# Minibinder variants against a GntR family regulator

The target was a GntR family transcriptional regulator from Alphaproteobacteria.

Target sequence: MTKSSARTGGTLAKQVESQIEQDIVEGVFLPGDRLDEEELAARLNTSRTPIREALRTLASIGLVAVRPRSGATVSRPTMSEVIDLFEVVAEMEAFAARLAATRATDAELRTVAEMHDACEREAGTGDAQRYFDANGHFHRSIWEGAHNPMLVEQIRIVDRRVSPYRRQITFHPGRQSSSQTEHRQIADALAARDAEAAAEAMRDHVMILSDDALQLSRHLRL

Starting binder sequence: GLEKFEKLYQKAKKTKDIKALEELYELLKFMAFFYTLDGLPDGEISKEIKAKIKETKKVLEELKAQ

Predicted complex (target, then binder):
Amino acid sequence: MTKSSARTGGTLAKQVESQIEQDIVEGVFLPGDRLDEEELAARLNTSRTPIREALRTLASIGLVAVRPRSGATVSRPTMSEVIDLFEVVAEMEAFAARLAATRATDAELRTVAEMHDACEREAGTGDAQRYFDANGHFHRSIWEGAHNPMLVEQIRIVDRRVSPYRRQITFHPGRQSSSQTEHRQIADALAARDAEAAAEAMRDHVMILSDDALQLSRHLRL
Amino acid sequence: GLEKFEKLYQKAKKTKDIKALEELYELLKFMAFFYTLDGLPDGEISKEIKAKIKETKKVLEELKAQ
């Protein structure tokens, strides 16, 4: 076996990318924050090369903005842009739910039901991060049931962009309870193999997040 | 607004109430995300919120290390 550079280059860059993305989603890095390569390299105990590669990838999906000579910052969208993003995600996930209603195997639908049950267990426990993670698993199980890898690829890209805002909304008191009502409507439509009901329930679920974002933003302006 | 936050923050800090400080920390992050969304420039309020986030994180780290 020849010497492998994968652990020092490619695998390390992916680990760095995941860590920076997680920090953005969790609010360790906030919109508009500078992402200093030297500081990141020191904090993550690595060289600047994997940092630079990770930042370039995050910029390509829209979580980071890179400016010549001024470096990288966490993306800072407007409210209108966030609402537009939720609208796109809503239609894509609605399409995935429509396809899953007809294309998912019975075993895959049992997995969706299991992920829904996991969300119910986490709801109201006081651990909003565990609920957010369980919610992600529920959504992804539906995307996989669509059996359209091109669609899943596109959803993942846009979902990464919206995740910081989805997380903040999820952490708002009362949202988990209303979200579970919406999840049940989706799960019931899938169990009934009702493609139009599944699509509508998913679209409404995801679009309500944009309404929540707008309402919460207006309350903070007071 | 910020006046009510500051009162709660100083009380939690004085009493070393880690749970209250963690809740206030999450509220500050929520505010930082949504103040920047509303089209407001990154002005005095955003800078003040971000500075308080850094301060609160330091206080939490120090209290949890004890």

All structures and binding outcomes here were computed from predicted interfaces, and none was measured in an experiment.

## 1. F34N and K50Y

The binder with F34N in helix 2 and K50Y in helix 3 was predicted to underperform the starting sequence, which served as the first reference. Binder F34 had rested against target Q168, A213, S217 and L220. Binder K50 had touched target L30, hydrogen-bonded to the P31 backbone and formed a salt bridge with D33.

The variant could not be placed reliably on the target. Losing either the hydrophobic ring or the charge pair could have hurt, but the design did not separate the two. Neither edit was kept.

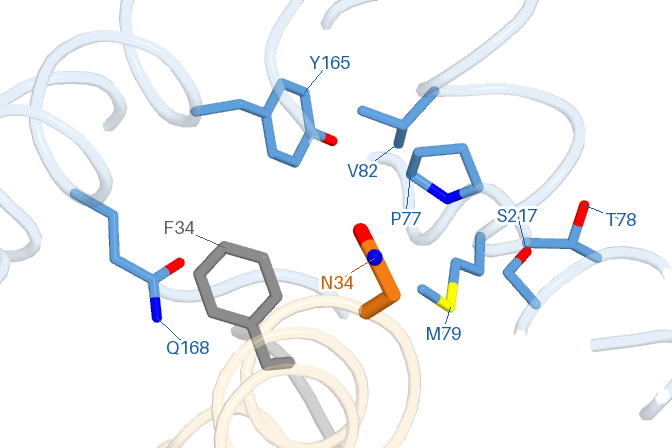
Binder F34N near target M79, Y165, Q168 and S217, with the old side chain in gray, the new one in orange and target residues in blue. Throughout, dashed lines are the polar contacts of just the one model drawn; a bond that most other predictions lack is treated as absent in the text.

## 2. F30A and P41D

Relative to the reference, F30A with P41D was predicted to favor complex formation. In helix 2, binder F30 had leaned on target Q168, L216 and L220, whereas alanine only grazed Q168 and L220. In the following loop, binder P41 had scarcely reached target R76, and the new aspartate formed a salt bridge with it.

Binder F34 gained contact with target Y165. Binder Y35 and L40 settled against target R221 while losing their hydrogen bonds to target L220 and R76, respectively. The benefit may have come from the new charge pair, from less crowding at position 30, or from both. This design became the reference.

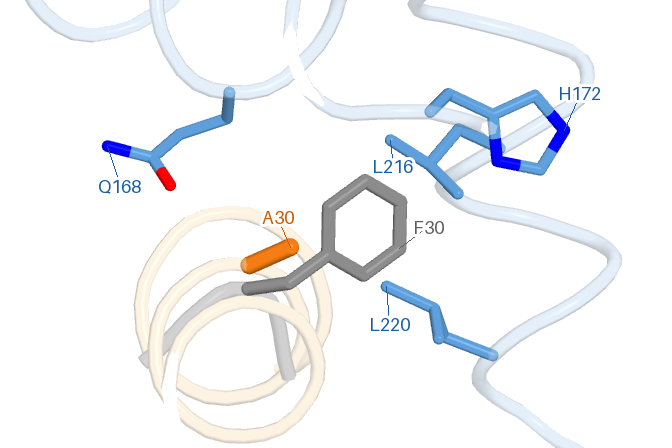
Binder F30A beside target Q168, H172, L216 and L220.

## 3. F33I

For F33I in helix 2, predicted binding showed essentially no change from the reference. Isoleucine kept the ring's contacts with target L30, P31, Y165 and Q168, but did not reach G27 or P164.

Elsewhere, binder A30 and T36 gained packing against target Q168 and P31, and binder D38 hydrogen-bonded to target S217. Binder F34 and L40 drew away from target Y165 and R221. These gains and losses may have balanced out, and F33 was retained.

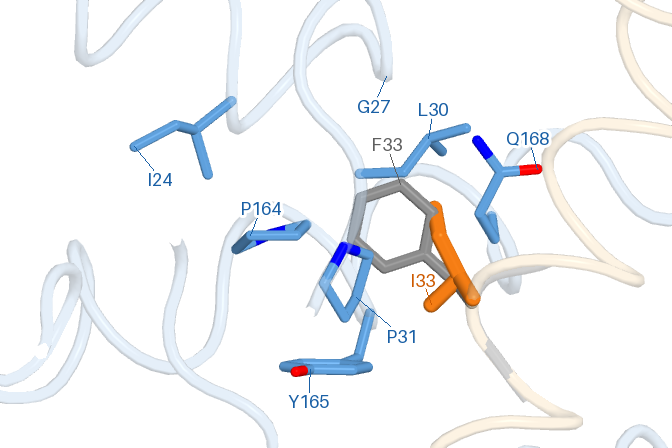
Binder F33I among target G27, L30, P31, P164, Y165 and Q168.

## 4. K57R

The binder with K57R in helix 3 was predicted to outbind the reference. Lysine had made no lasting contact with the target. Arginine hydrogen-bonded to the backbone of target G27 and lay against V28, and the backbone of binder A30 gained a hydrogen bond to target Q168.

Arginine's longer reach and broad, hydrogen-donating tip probably suited the exposed backbone of this target loop. K57R was carried forward with F30A and P41D.

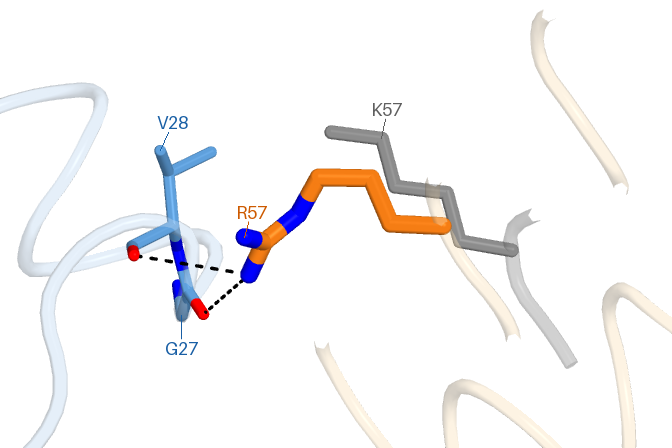
Binder K57R next to target G27 and V28.

## 5. F33I in the R57 background

Relative to the new reference, F33I was predicted to disfavor complex formation. As before, isoleucine held on to target L30, P31, Y165 and Q168 and gave up G27 and P164. This time, binder R57 also lost its hydrogen bond to the target G27 backbone, and the gains seen in design 3 did not recur.

The ring may have helped seat the loop that R57 now touched, which would explain why the same edit fared differently in the two backgrounds. F33 stayed.

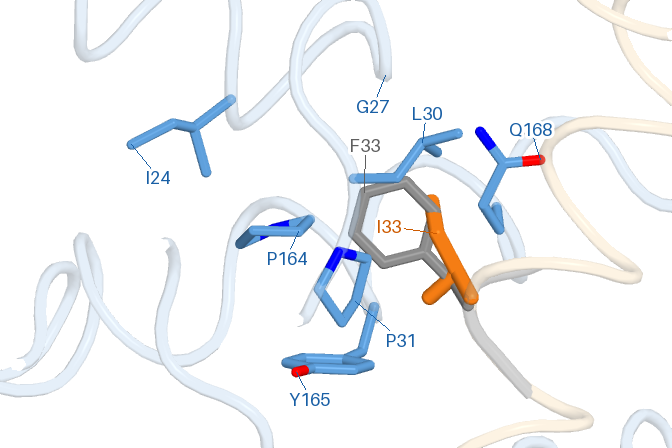
Binder F33I with target I24, G27, L30, P31, P164, Y165 and Q168.

## 6. E26T

E26T in binder helix 2 was a large regression from the reference in predicted binding. The glutamate had formed a salt bridge with target R167 and packed against F171. No dependable bound arrangement emerged for the variant. Threonine is short and uncharged, so it presumably replaced neither the charge pair nor the reach of glutamate. The edit was dropped.

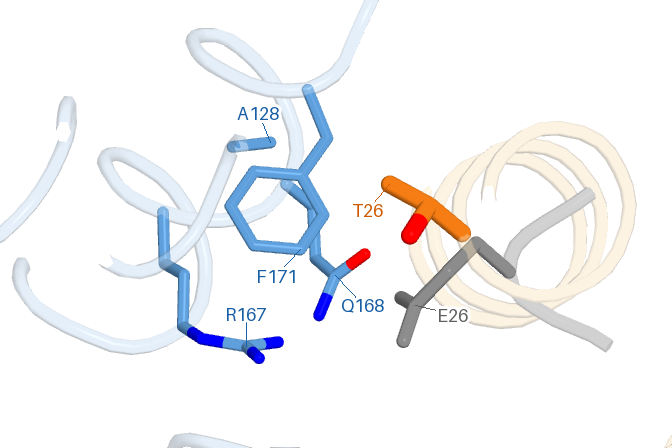
Binder E26T near target A128, R167, Q168 and F171.

## 7. E26W and K29L

The binder with E26W and K29L, both in helix 2, was predicted to roughly match the reference. Tryptophan gave up the salt bridge to target R167, but kept contact with F171 and extended to A128. Binder K29 had touched target E26 and G27 and hydrogen-bonded to the backbone of that glutamate, while sitting near the like charge of target R167. Leucine kept only the G27 contact. Binder R57 also slipped off target V28.

Broader packing by tryptophan, relief of charge repulsion by leucine, or both may have offset the lost polar bonds. Neither edit was adopted.

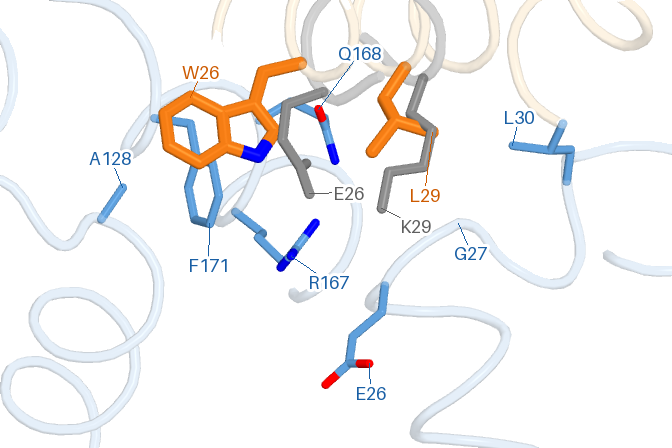
Binder E26W and K29L with target E26, G27, A128, R167 and F171.

## 8. K29R

Relative to the reference, K29R was predicted to strongly disfavor complex formation. Arginine only brushed target E26, losing lysine's hydrogen bond to that backbone and its packing against target G27. Along helix 2, binder A30 lost its hydrogen bond to target Q168, binder A32 left target L30, and binder L37 exchanged target T78 for P31.

A bulkier positive group probably fitted poorly so close to target R167 and disturbed the seating of the helix. K29 was retained.

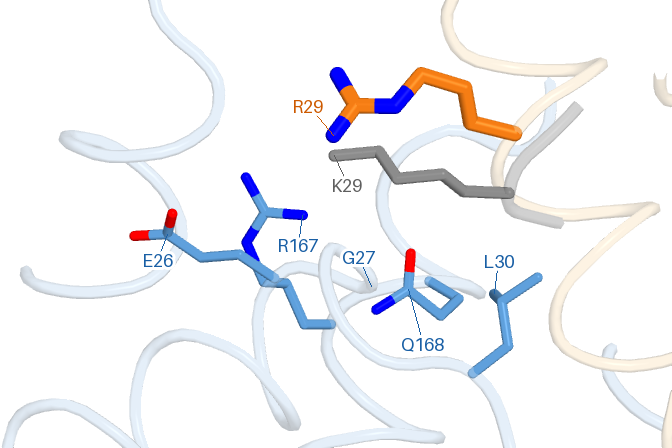
Binder K29R beside target E26, G27, L30, R167 and Q168.

## 9. E26F

The binder edit E26F brought a steep fall from the reference in predicted binding. Phenylalanine still lay against target F171 but could not pair with R167. Binder K29 and R57 also lost their packing against target G27 and V28.

Aromatic contact with F171 was apparently too little to replace the salt bridge. Unlike design 7, this one neither reached target A128 nor removed the positive charge at binder position 29. The reference was unchanged.

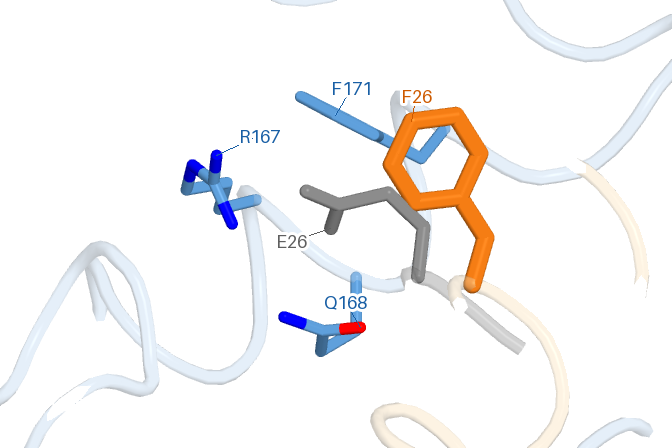
Binder E26F facing target R167, Q168 and F171.

## 10. K29Q

The binder with K29Q was predicted to bind less well than the reference. Glutamine preserved the hydrogen bond to the target E26 backbone and the contact with G27. It no longer packed against target E26, however, and binder R57 lost touch with target V28.

Removing the positive charge near target R167 was thus not enough to help. Lysine's fit along the target may have been worth more than the repulsion cost, and it stayed in place.

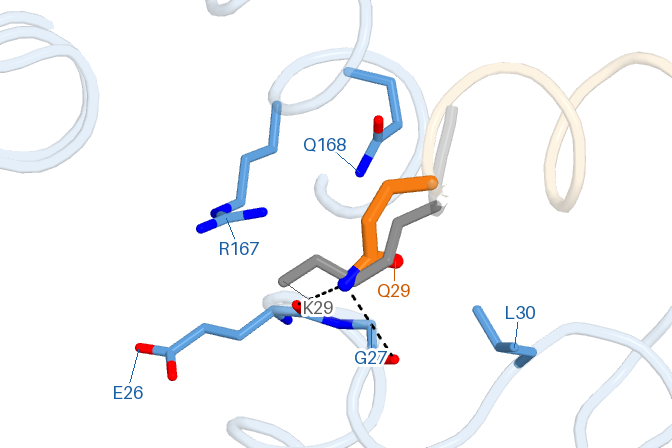
Binder K29Q near target E26, G27, L30, R167 and Q168.

## 11. L37A

Relative to the reference, L37A was predicted to leave complex formation about the same. Near the end of helix 2, leucine had nestled among target P77, T78, M79, V82 and Y165. Alanine kept only T78 and M79, along with the main-chain hydrogen bond to M79.

That bond does not require a large side chain, which may explain why so much packing could be shed at little cost. The edit was not carried forward.

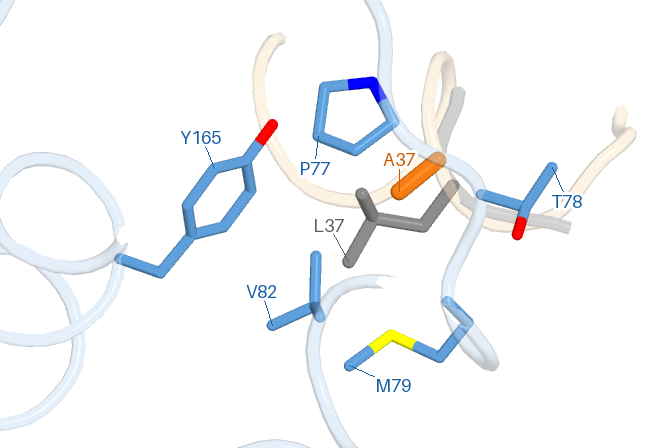
Binder L37A among target P77, T78, M79, V82 and Y165.

## 12. A30I

A30I was a step down from the reference in modelled binding. Isoleucine packed against target Q168 and L216, but the backbone hydrogen bond from this position to Q168 disappeared. Binder Y35 gained contact with target L220, while binder L37 lost its main-chain bond to target M79 and binder R57 left target V28.

The branched side chain may have propped helix 2 out of position. A preference for a small residue here would also agree with design 2. A30 was kept.

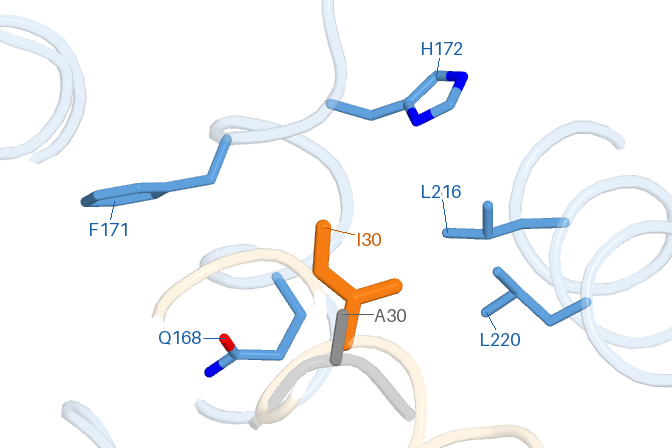
Binder A30I beside target Q168, F171, H172, L216 and L220.

## 13. F34V

The binder with F34V was predicted to bind about as well as the reference. Valine stayed against target L216, S217 and L220 but fell short of Q168 and A213. Binder F33 and L37 lost contact with target G27 and T78, and binder R57 lost its hydrogen bond to target G27.

A smaller hydrophobic residue seemed sufficient against this target helix. The result also suggested that losing the R57 bond was not the whole explanation for design 5. The reference kept F34.

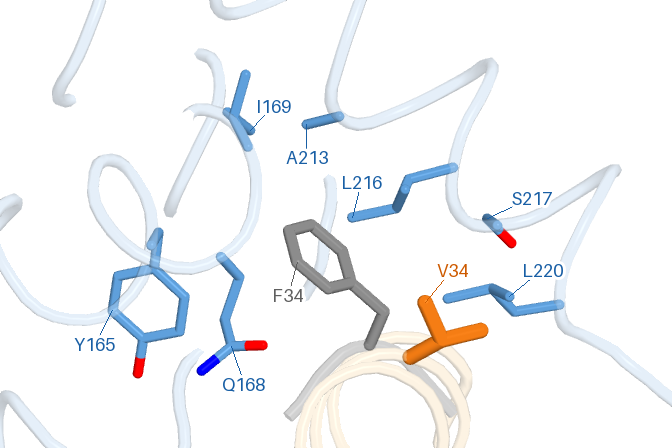
Binder F34V with target Q168, A213, L216, S217 and L220.

## 14. E26M and R57N

Relative to the reference, the binder edits E26M and R57N were predicted to disfavor complex formation by a wide margin. Methionine maintained contact with target F171 without the salt bridge to R167. The short asparagine made no stable contact, giving up target G27 and V28.

Binder K29 no longer sat close to target R167, but any relief from repulsion appeared insufficient. Both edits removed interactions, so the loss could not be assigned to either alone. Both were discarded.

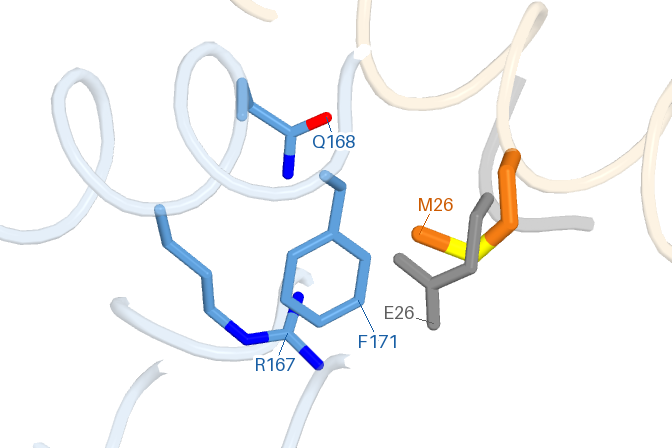
Binder E26M near target R167, Q168 and F171.

## 15. E26N and K50Q

With E26N and K50Q, the binder fell far below the reference in predicted binding. Asparagine touched target F171 but did not pair with R167. Glutamine lost all of lysine's interactions with target L30, P31 and D33.

Contacts along helix 2 shifted too. Binder A30, Y35 and L37 picked up target F171, L220 and P31, while binder K29 and A32 left target G27 and L30, and the A30 bond to target Q168 broke. Neutral amides were probably poor substitutes for the charged residues, although the share of each edit was unresolved. Neither was kept.

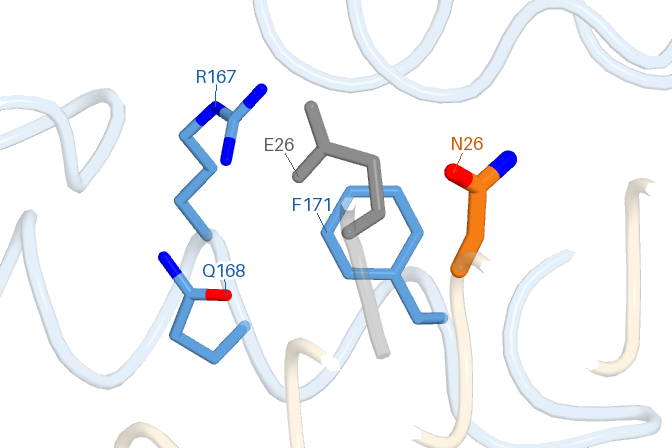
Binder E26N beside target R167, Q168 and F171.

## 16. S46Y

The binder with S46Y in helix 3 was predicted to outbind the reference by a large margin. Serine had made no persistent contact, and tyrosine only skimmed target L30 and P31. Binder F34 and R57 lost their packing against target Q168 and V28.

An aromatic ring might help cover this nonpolar stretch of target loop, but such light contacts did not explain the size of the gain. S46Y was kept.

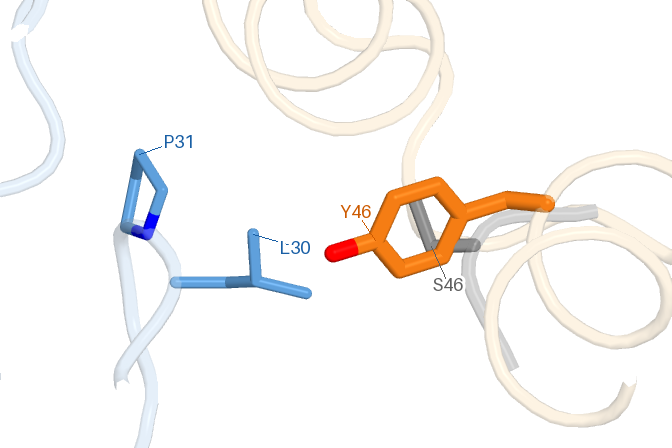
Binder S46Y next to target L30 and P31.

## Final design and what the predictions favored

Design 16 was the best overall. It carried F30A, P41D, S46Y and K57R, had a confidently modelled interface, and was predicted to bind far better than the starting binder.

Final binder sequence: GLEKFEKLYQKAKKTKDIKALEELYELLKAMAFFYTLDGLDDGEIYKEIKAKIKETRKVLEELKAQ

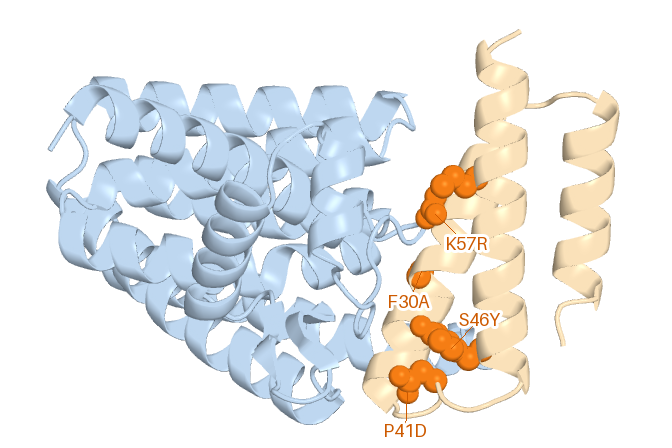
The final complex, with the target in pale blue, the binder in pale orange and the side chains that differ from the start as orange spheres.

Binder helix 2 carried most of the interface. The predictions favored phenylalanine at 33, spanning the target's G27–P31 loop and the helix bearing P164, Y165 and Q168. They also favored a small residue at 30 and a hydrophobic one at 34, where valine sufficed. Position 37 tolerated alanine with its backbone bond to target M79 intact.

Around this core, the favored binder paired E26 with target R167, D38 with target R221, D41 with target R76 and K50 with target D33. Of these, only position 26 was edited on its own. Lysine was preferred at binder position 29, by the target E26 backbone, and tyrosine at 46, near target L30 and P31. Arginine was preferred at 57, although its contacts with the target loop came and went.

The predictions argued against isoleucine at binder position 30, arginine or glutamine at 29, and isoleucine at 33 once R57 was present. Both designs that replaced binder K50 also fared worse, though each included another edit. The most frequent source of large predicted losses was a design lacking binder E26, a change tolerated only as tryptophan together with K29L.